Q: The target is adenylyl-sulfate kinase from Burkholderiaceae, with this sequence: MSATRGAVIWMAGLSGAGKSTLADALHQRLKEAGHASIVLDGDVLRRGLTANLGFTPEDRTENLRRIAHVATLFMQQGFIAIAAVISPEHRHRCMAREIVGEGFIEVFVNASLKVCEARDVKGLYARARRGEIPNFTGISGPFDVPIGPEVMIETDRVSIEEAVGHLLAHLTALGYLPRERVHGRPRLAK

The starting minibinder is: MSEIDLGNYTLEDVEKLIKKIVNNFSKYLDKLDEEDRQEFGNFMQFMFKVFFKVDKKGLSEEEKKKVRKEVMKEVLKEEKKLEKKFEKKLKEEQ

This is the structural model for those sequences.
């Protein structure tokens, strides 16, 4: 009866690493391929669903708990749910994995702090450097580098198109997406 | 579904509403094509973006209550429109 197997793509990384751009690009490619998906962007959700939460450790944990549970609801309905969140601590990502269970795919969206700070799209790094934002990840708060993410994307070294291609290939290999045909030529295994 | 105080809802109320909407639509989502399923996803993303948005506008508490009512009414109106669309599509496929 139900055709589409759902998944949760949990994109973790520093502010400015490219999580939102990658999530939106993946979402667009899934729509073009006819696969239902939803983007749960942490910055966007803090303007709505989690607007009542601050940045204390407790609030950050609760924010991520809500996102993981919403992602699970959509995964259970056959969506590819894409969570674009910092989730700086190992315990955050472990909690999300436990909530989601089977179908959780951790993606480390990696760019160096230097690159992220140079981008400073939202001016947040400048404010953090002035001490205006407590516990800002990478400046005054730690970021635990993921130990065993299912996928790592080096956004300071690959294009968004290449990164999305890697994610789609991974989803295909795990059986979440159907294998695409390449004009009479089998895709080379790597 | 109308159990929520439209002008003074809590996050717990919103979480319950999300679950109720997803559960209510599951019967359609199981039977409709991926384009229609994506339309439901788009509606839910809109809903996630608008809840509590008013808190960032520098409005009085009275003005916030009024805007919250208007937002929730629009969300529920769009939900009903989408449900009717899906019901019609299922009937046409039979």

A: All effects on binding are estimated from computed structures, and neither the structures nor the effects have been checked by experiment.

Q: What happens with K56→R in the binder?

A: It ranks worse than the starting design, which stays as the template for further mutations. K56 sits in a loop and hydrogen bonds to the backbone of target R46. Arginine keeps the positive charge on a broader end group, but this design has no reliable modeled position on the target, so the cause is unclear.

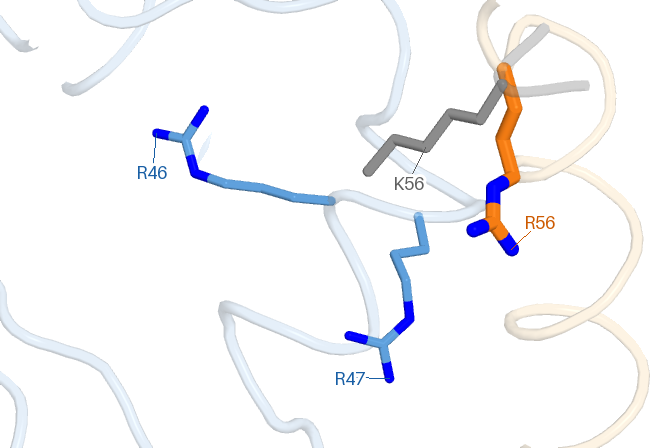
Binder K56→R laid onto the template's pose near target R46 and R47, with the old side chain gray, the new one orange and target residues blue. Dashes in these pictures mark polar contacts in a single prediction; only those that persist from model to model count as bonds in the text.

Q: How does G41→Y fare?

A: This design ranks far worse. G41, in binder helix 3, only grazes target I38 and F79. The tyrosine version cannot be placed with confidence, but a plausible reading is that the helix lies too close to the target here to admit a bulky side chain.

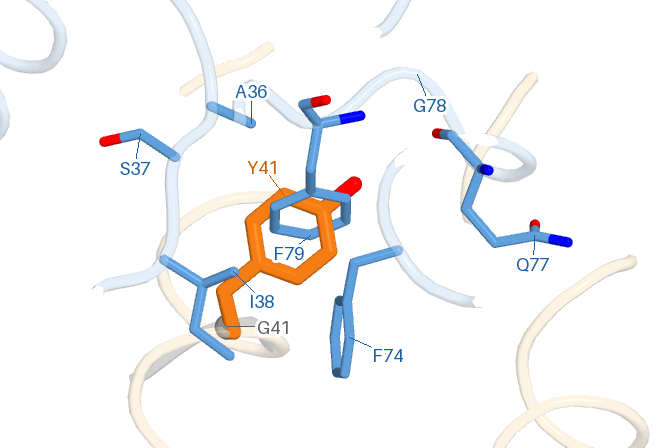
Binder G41→Y laid onto the template's pose, with target I38, F74 and F79.

Q: What about reversing a charge with E15→K?

A: That is computed to be strongly unfavorable. E15, in binder helix 2, forms a salt bridge with target R66, although it also lies near the negative target E62. The lysine complex is too uncertain to assign contacts. Repulsion from the target arginine is a likely reason for the drop.

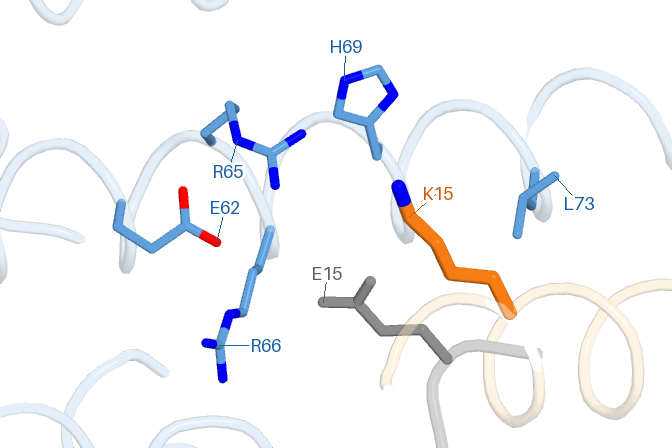
Binder E15→K with target E62, R65 and R66.

Q: And Q45→W?

A: It ranks far worse. Q45, in binder helix 3, rests against target I38 and hydrogen bonds to the backbone of target V39. No dependable arrangement emerges with tryptophan, whose rigid rings may fit poorly where a slender, flexible amide reaches the target strand.

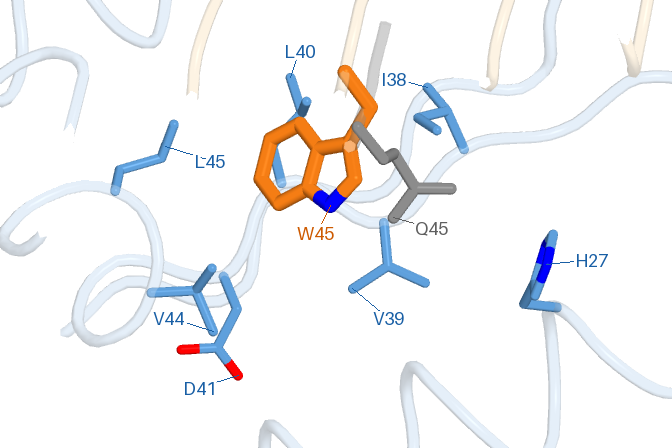
Binder Q45→W with target I38, V39 and V44.

Q: What does F52→A do?

A: It ranks better and becomes the template. The phenylalanine, in binder helix 3, only brushes target R47, G48, L49 and A51, whereas alanine sits against target R47. Elsewhere, binder E34 loses its contact with target G34. The large ring apparently contributes little, and removing it may let the helix settle more comfortably.

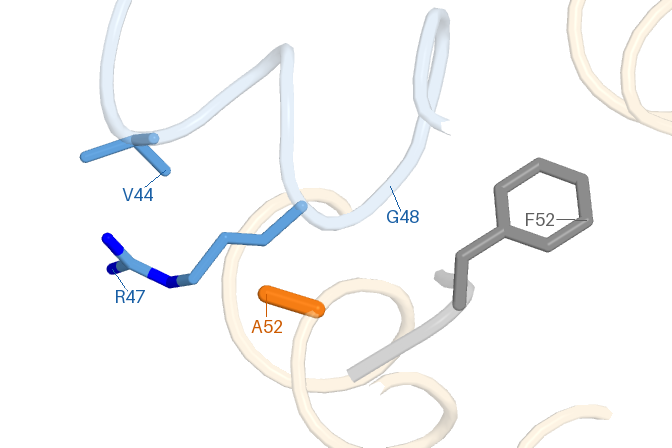
Binder F52→A, with the old binder laid onto the new pose, near target V44, R47 and G48.

Q: On that template, how does E34→Y compare?

A: The mutation is computed to be highly unfavorable. In the template, E34 of binder helix 3 touches target S2 and hydrogen bonds both to it and to the backbone of target A36. With tyrosine, the binder's placement is uncertain. This polar site may suit a compact acidic group better than a large neutral ring.

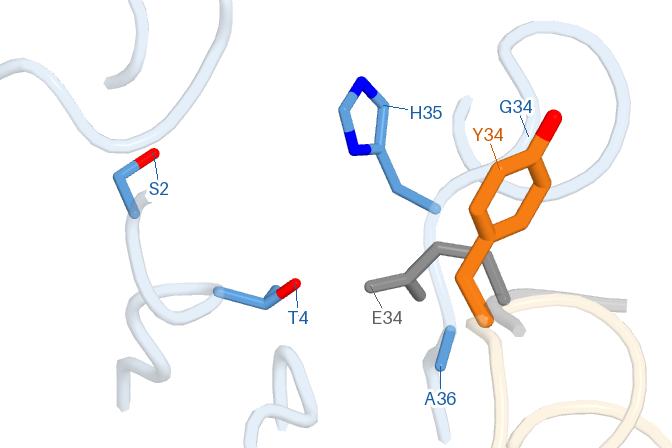
Binder E34→Y with target S2, T4 and A36.

Q: What is the result for V22→W?

A: It ranks worse. V22, in binder helix 2, lies against target F74 and Q77. Tryptophan keeps both and reaches target L73, but binder R37 loses contact with target A36, and binder F40 with target F79. The added bulk seems to gain local contact at the expense of the neighboring helix.

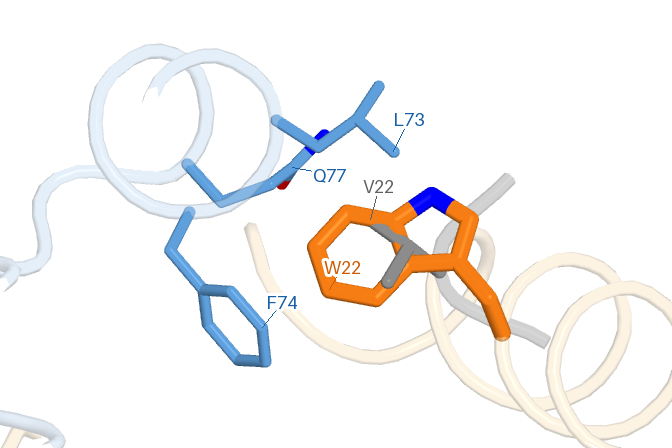
Binder V22→W with target L73, F74 and Q77.

Q: How about L11→P?

A: This one ranks far better and is the new template. L11, near the start of binder helix 2, contacts target L49, T50, A51 and N52. Proline keeps only the latter two, but binder E12 gains a hydrogen bond to target N52 and a salt bridge with target R66. Proline is often tolerated in a helix's first turn, and its constrained backbone may help position the adjacent glutamate.

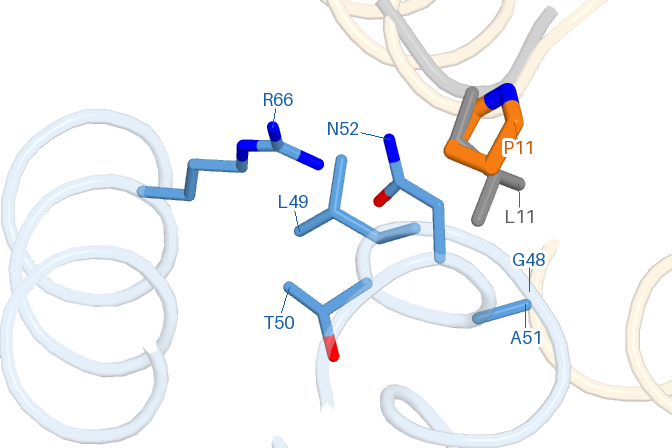
Binder L11→P with target L49, A51, N52 and R66.

Q: Where does R37→N rank?

A: Worse than the template. R37, in binder helix 3, lies along target A36 and F79 and hydrogen bonds to the backbone of target Q77. Asparagine retains only the F79 contact, probably because it is too short to span the site.

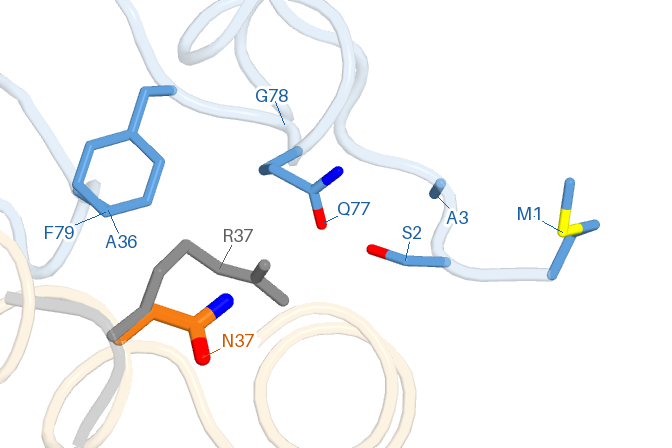
Binder R37→N with target A36, Q77 and F79.

Q: What follows from E15→Q?

A: The design ranks about the same, so the template keeps glutamate. Both side chains touch target L49 and R66, but glutamine gives up the salt bridge with R66. That bridge appears dispensable here, perhaps because binder E12 now pairs with the same arginine. The earlier lysine result suggests that a positive charge costs more than a neutral group, though the templates differ.

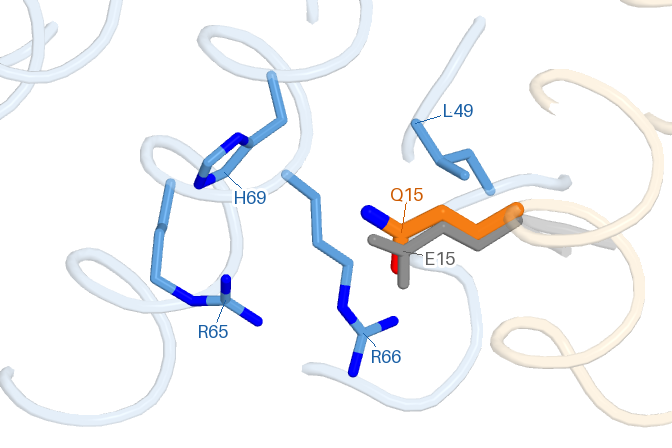
Binder E15→Q with target L49, R65 and R66.

Q: What does Q45→W do on the current template?

A: It is computed to be unfavorable here too. Glutamine contacts target I38 and V39 and hydrogen bonds to the V39 backbone. Tryptophan meets target V39 and V44 but loses I38 and the hydrogen bond, while binder Q38 gains contact with target A36. The ring seems a poorer match for this strand in both backgrounds.

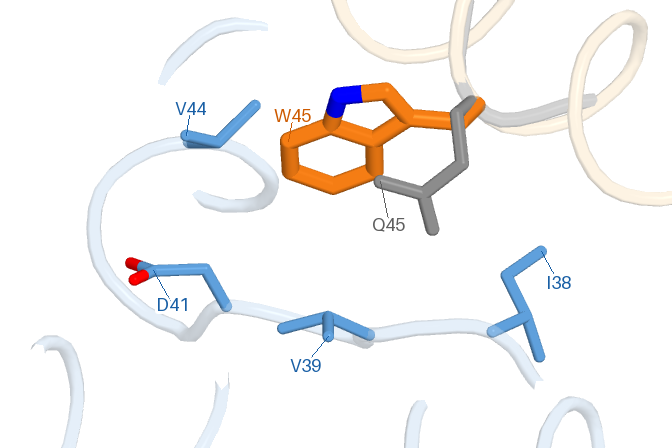
Binder Q45→W with target I38, V39, D41 and V44.

Q: And V14→L?

A: The mutation is computed to be favorable and joins the template. V14, in binder helix 2, has no consistent target contact, whereas the longer leucine reaches target G48. Binder V22 also gains contact with target L73, and binder E15 adds a salbridge-forming partner in target R65 while coming near the like-charged target E62. Leucine may fill a gap and adjust how the helix sits.

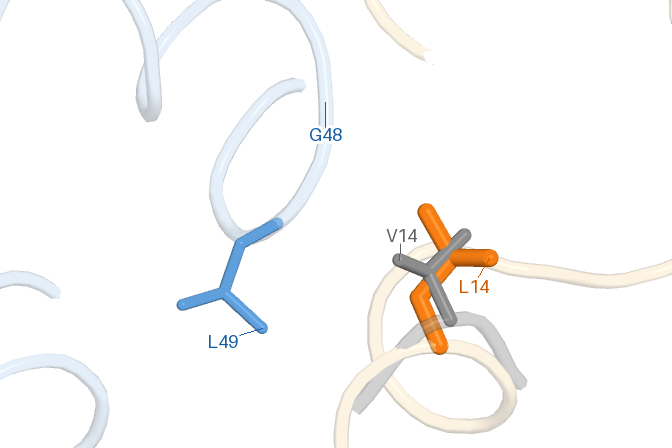
Binder V14→L with target G48 and L49.

Q: How does R37→Y turn out?

A: It ranks far worse. Binder R37 now touches target A36, G78 and F79 and still hydrogen bonds to the target Q77 backbone. The tyrosine design yields no trustworthy model of the complex. Together with the asparagine result, this suggests that the site favors arginine's long, flexible chain tipped with hydrogen bond donors.

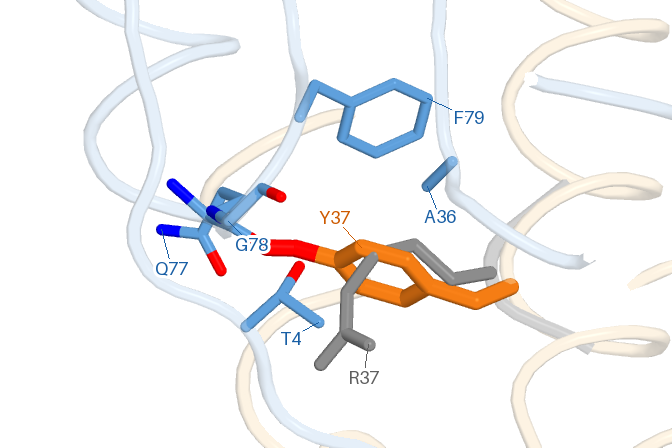
Binder R37→Y with target A36, Q77, G78 and F79.

Q: What about K19→I?

A: The ranking is essentially unchanged, and lysine stays. At this position in binder helix 2, either residue leans on target L73. The hydrocarbon part of lysine presumably already supplies what isoleucine offers.

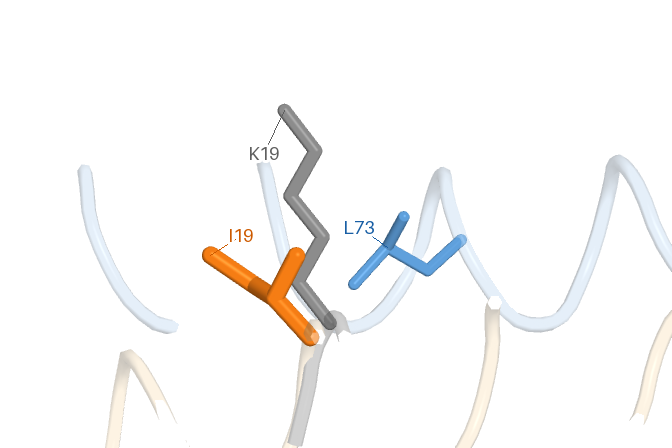
Binder K19→I with target L73.

Q: What is the effect of E34→D?

A: It is computed to be about neutral, so glutamate remains. Binder E34 hydrogen bonds to the backbone of target A36, while the shorter aspartate bonds to target T4 instead. One polar contact appears to substitute for the other.

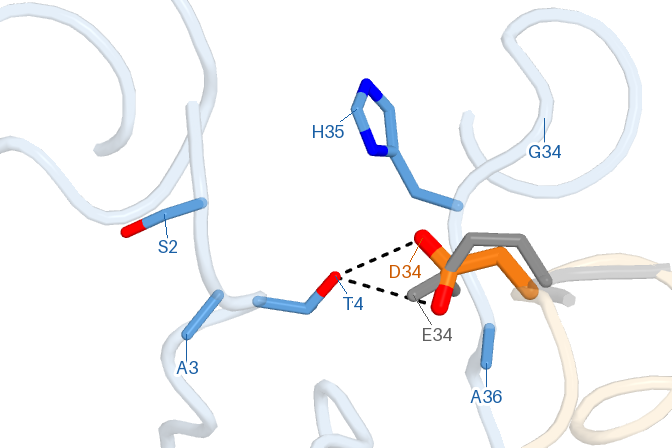
Binder E34→D with target T4 and A36.

Q: How does G41→I compare?

A: It ranks far worse. Where glycine scarcely meets target I38 and F79, isoleucine contacts both, plus target F74, and binder L29 also reaches target F79. However, binder E15 loses its contact and salt bridge with target R66, and binder R37 loses target A36. As with tyrosine, bulk here may act as a wedge that disturbs the wider interface.

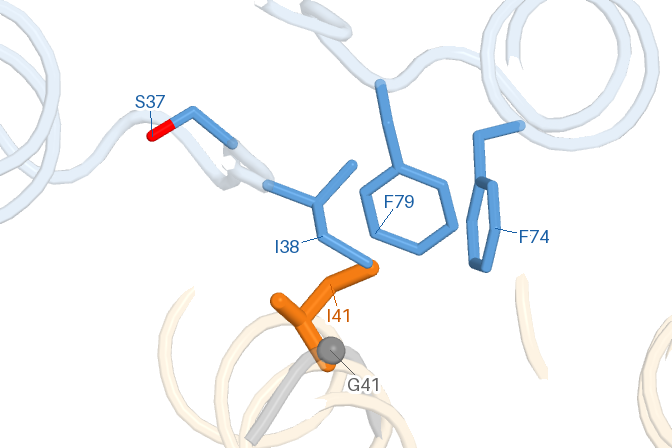
Binder G41→I with target I38, F74 and F79.

Q: And L76→E?

A: It ranks about level with the template and is not carried forward. Neither leucine nor glutamate at this position in binder helix 4 makes a lasting contact with the target, which fits the lack of effect.

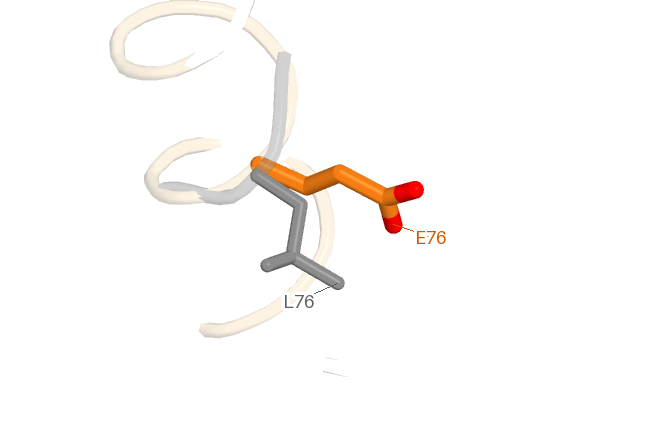
Binder L76→E, with no target residue close enough to be drawn.

Q: Which design ranks best overall?

A: The one carrying L11→P + V14→L + F52→A, which ranks far better than the start and has a confidently predicted interface. Its sequence is: MSEIDLGNYTPEDLEKLIKKIVNNFSKYLDKLDEEDRQEFGNFMQFMFKVFAKVDKKGLSEEEKKKVRKEVMKEVLKEEKKLEKKFEKKLKEEQ

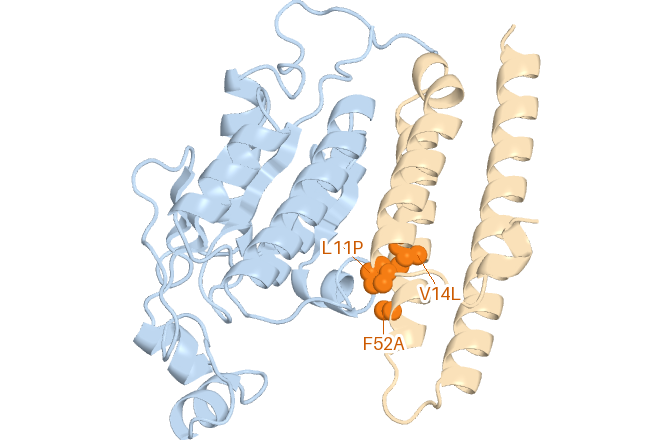
The whole final complex, with the target pale blue, the binder pale orange and side chains that differ from the start as orange spheres.

Q: What does this target want from a binder?

A: The predictions favor two helices covering a hydrophobic patch, with polar contacts around it. Binder I18, V22, F40, M44 and F48 together cover target L40, L45, V70, L73, F74 and F79. Of those binder positions only 22 is varied, so the importance of the others is inferred from their contacts.

Along helix 2, the favored residues are proline at 11 and leucine at 14, beside the target loop from G48 to N52. Binder E12 and E15 face the target's arginines, although neutral glutamine is tolerated at 15. Along helix 3, the predictions favor either acid at 34, arginine at 37, glycine at 41, glutamine at 45 and a small alanine at 52. In the following loop, lysine is preferred to arginine at 56.

They argue against a positive charge at binder position 15, asparagine or tyrosine at 37, large rings at 22, 34 and 45, and bulk at 41. A larger side chain is predicted to help where it reaches the target and preserves the surrounding contacts, as leucine does at 14.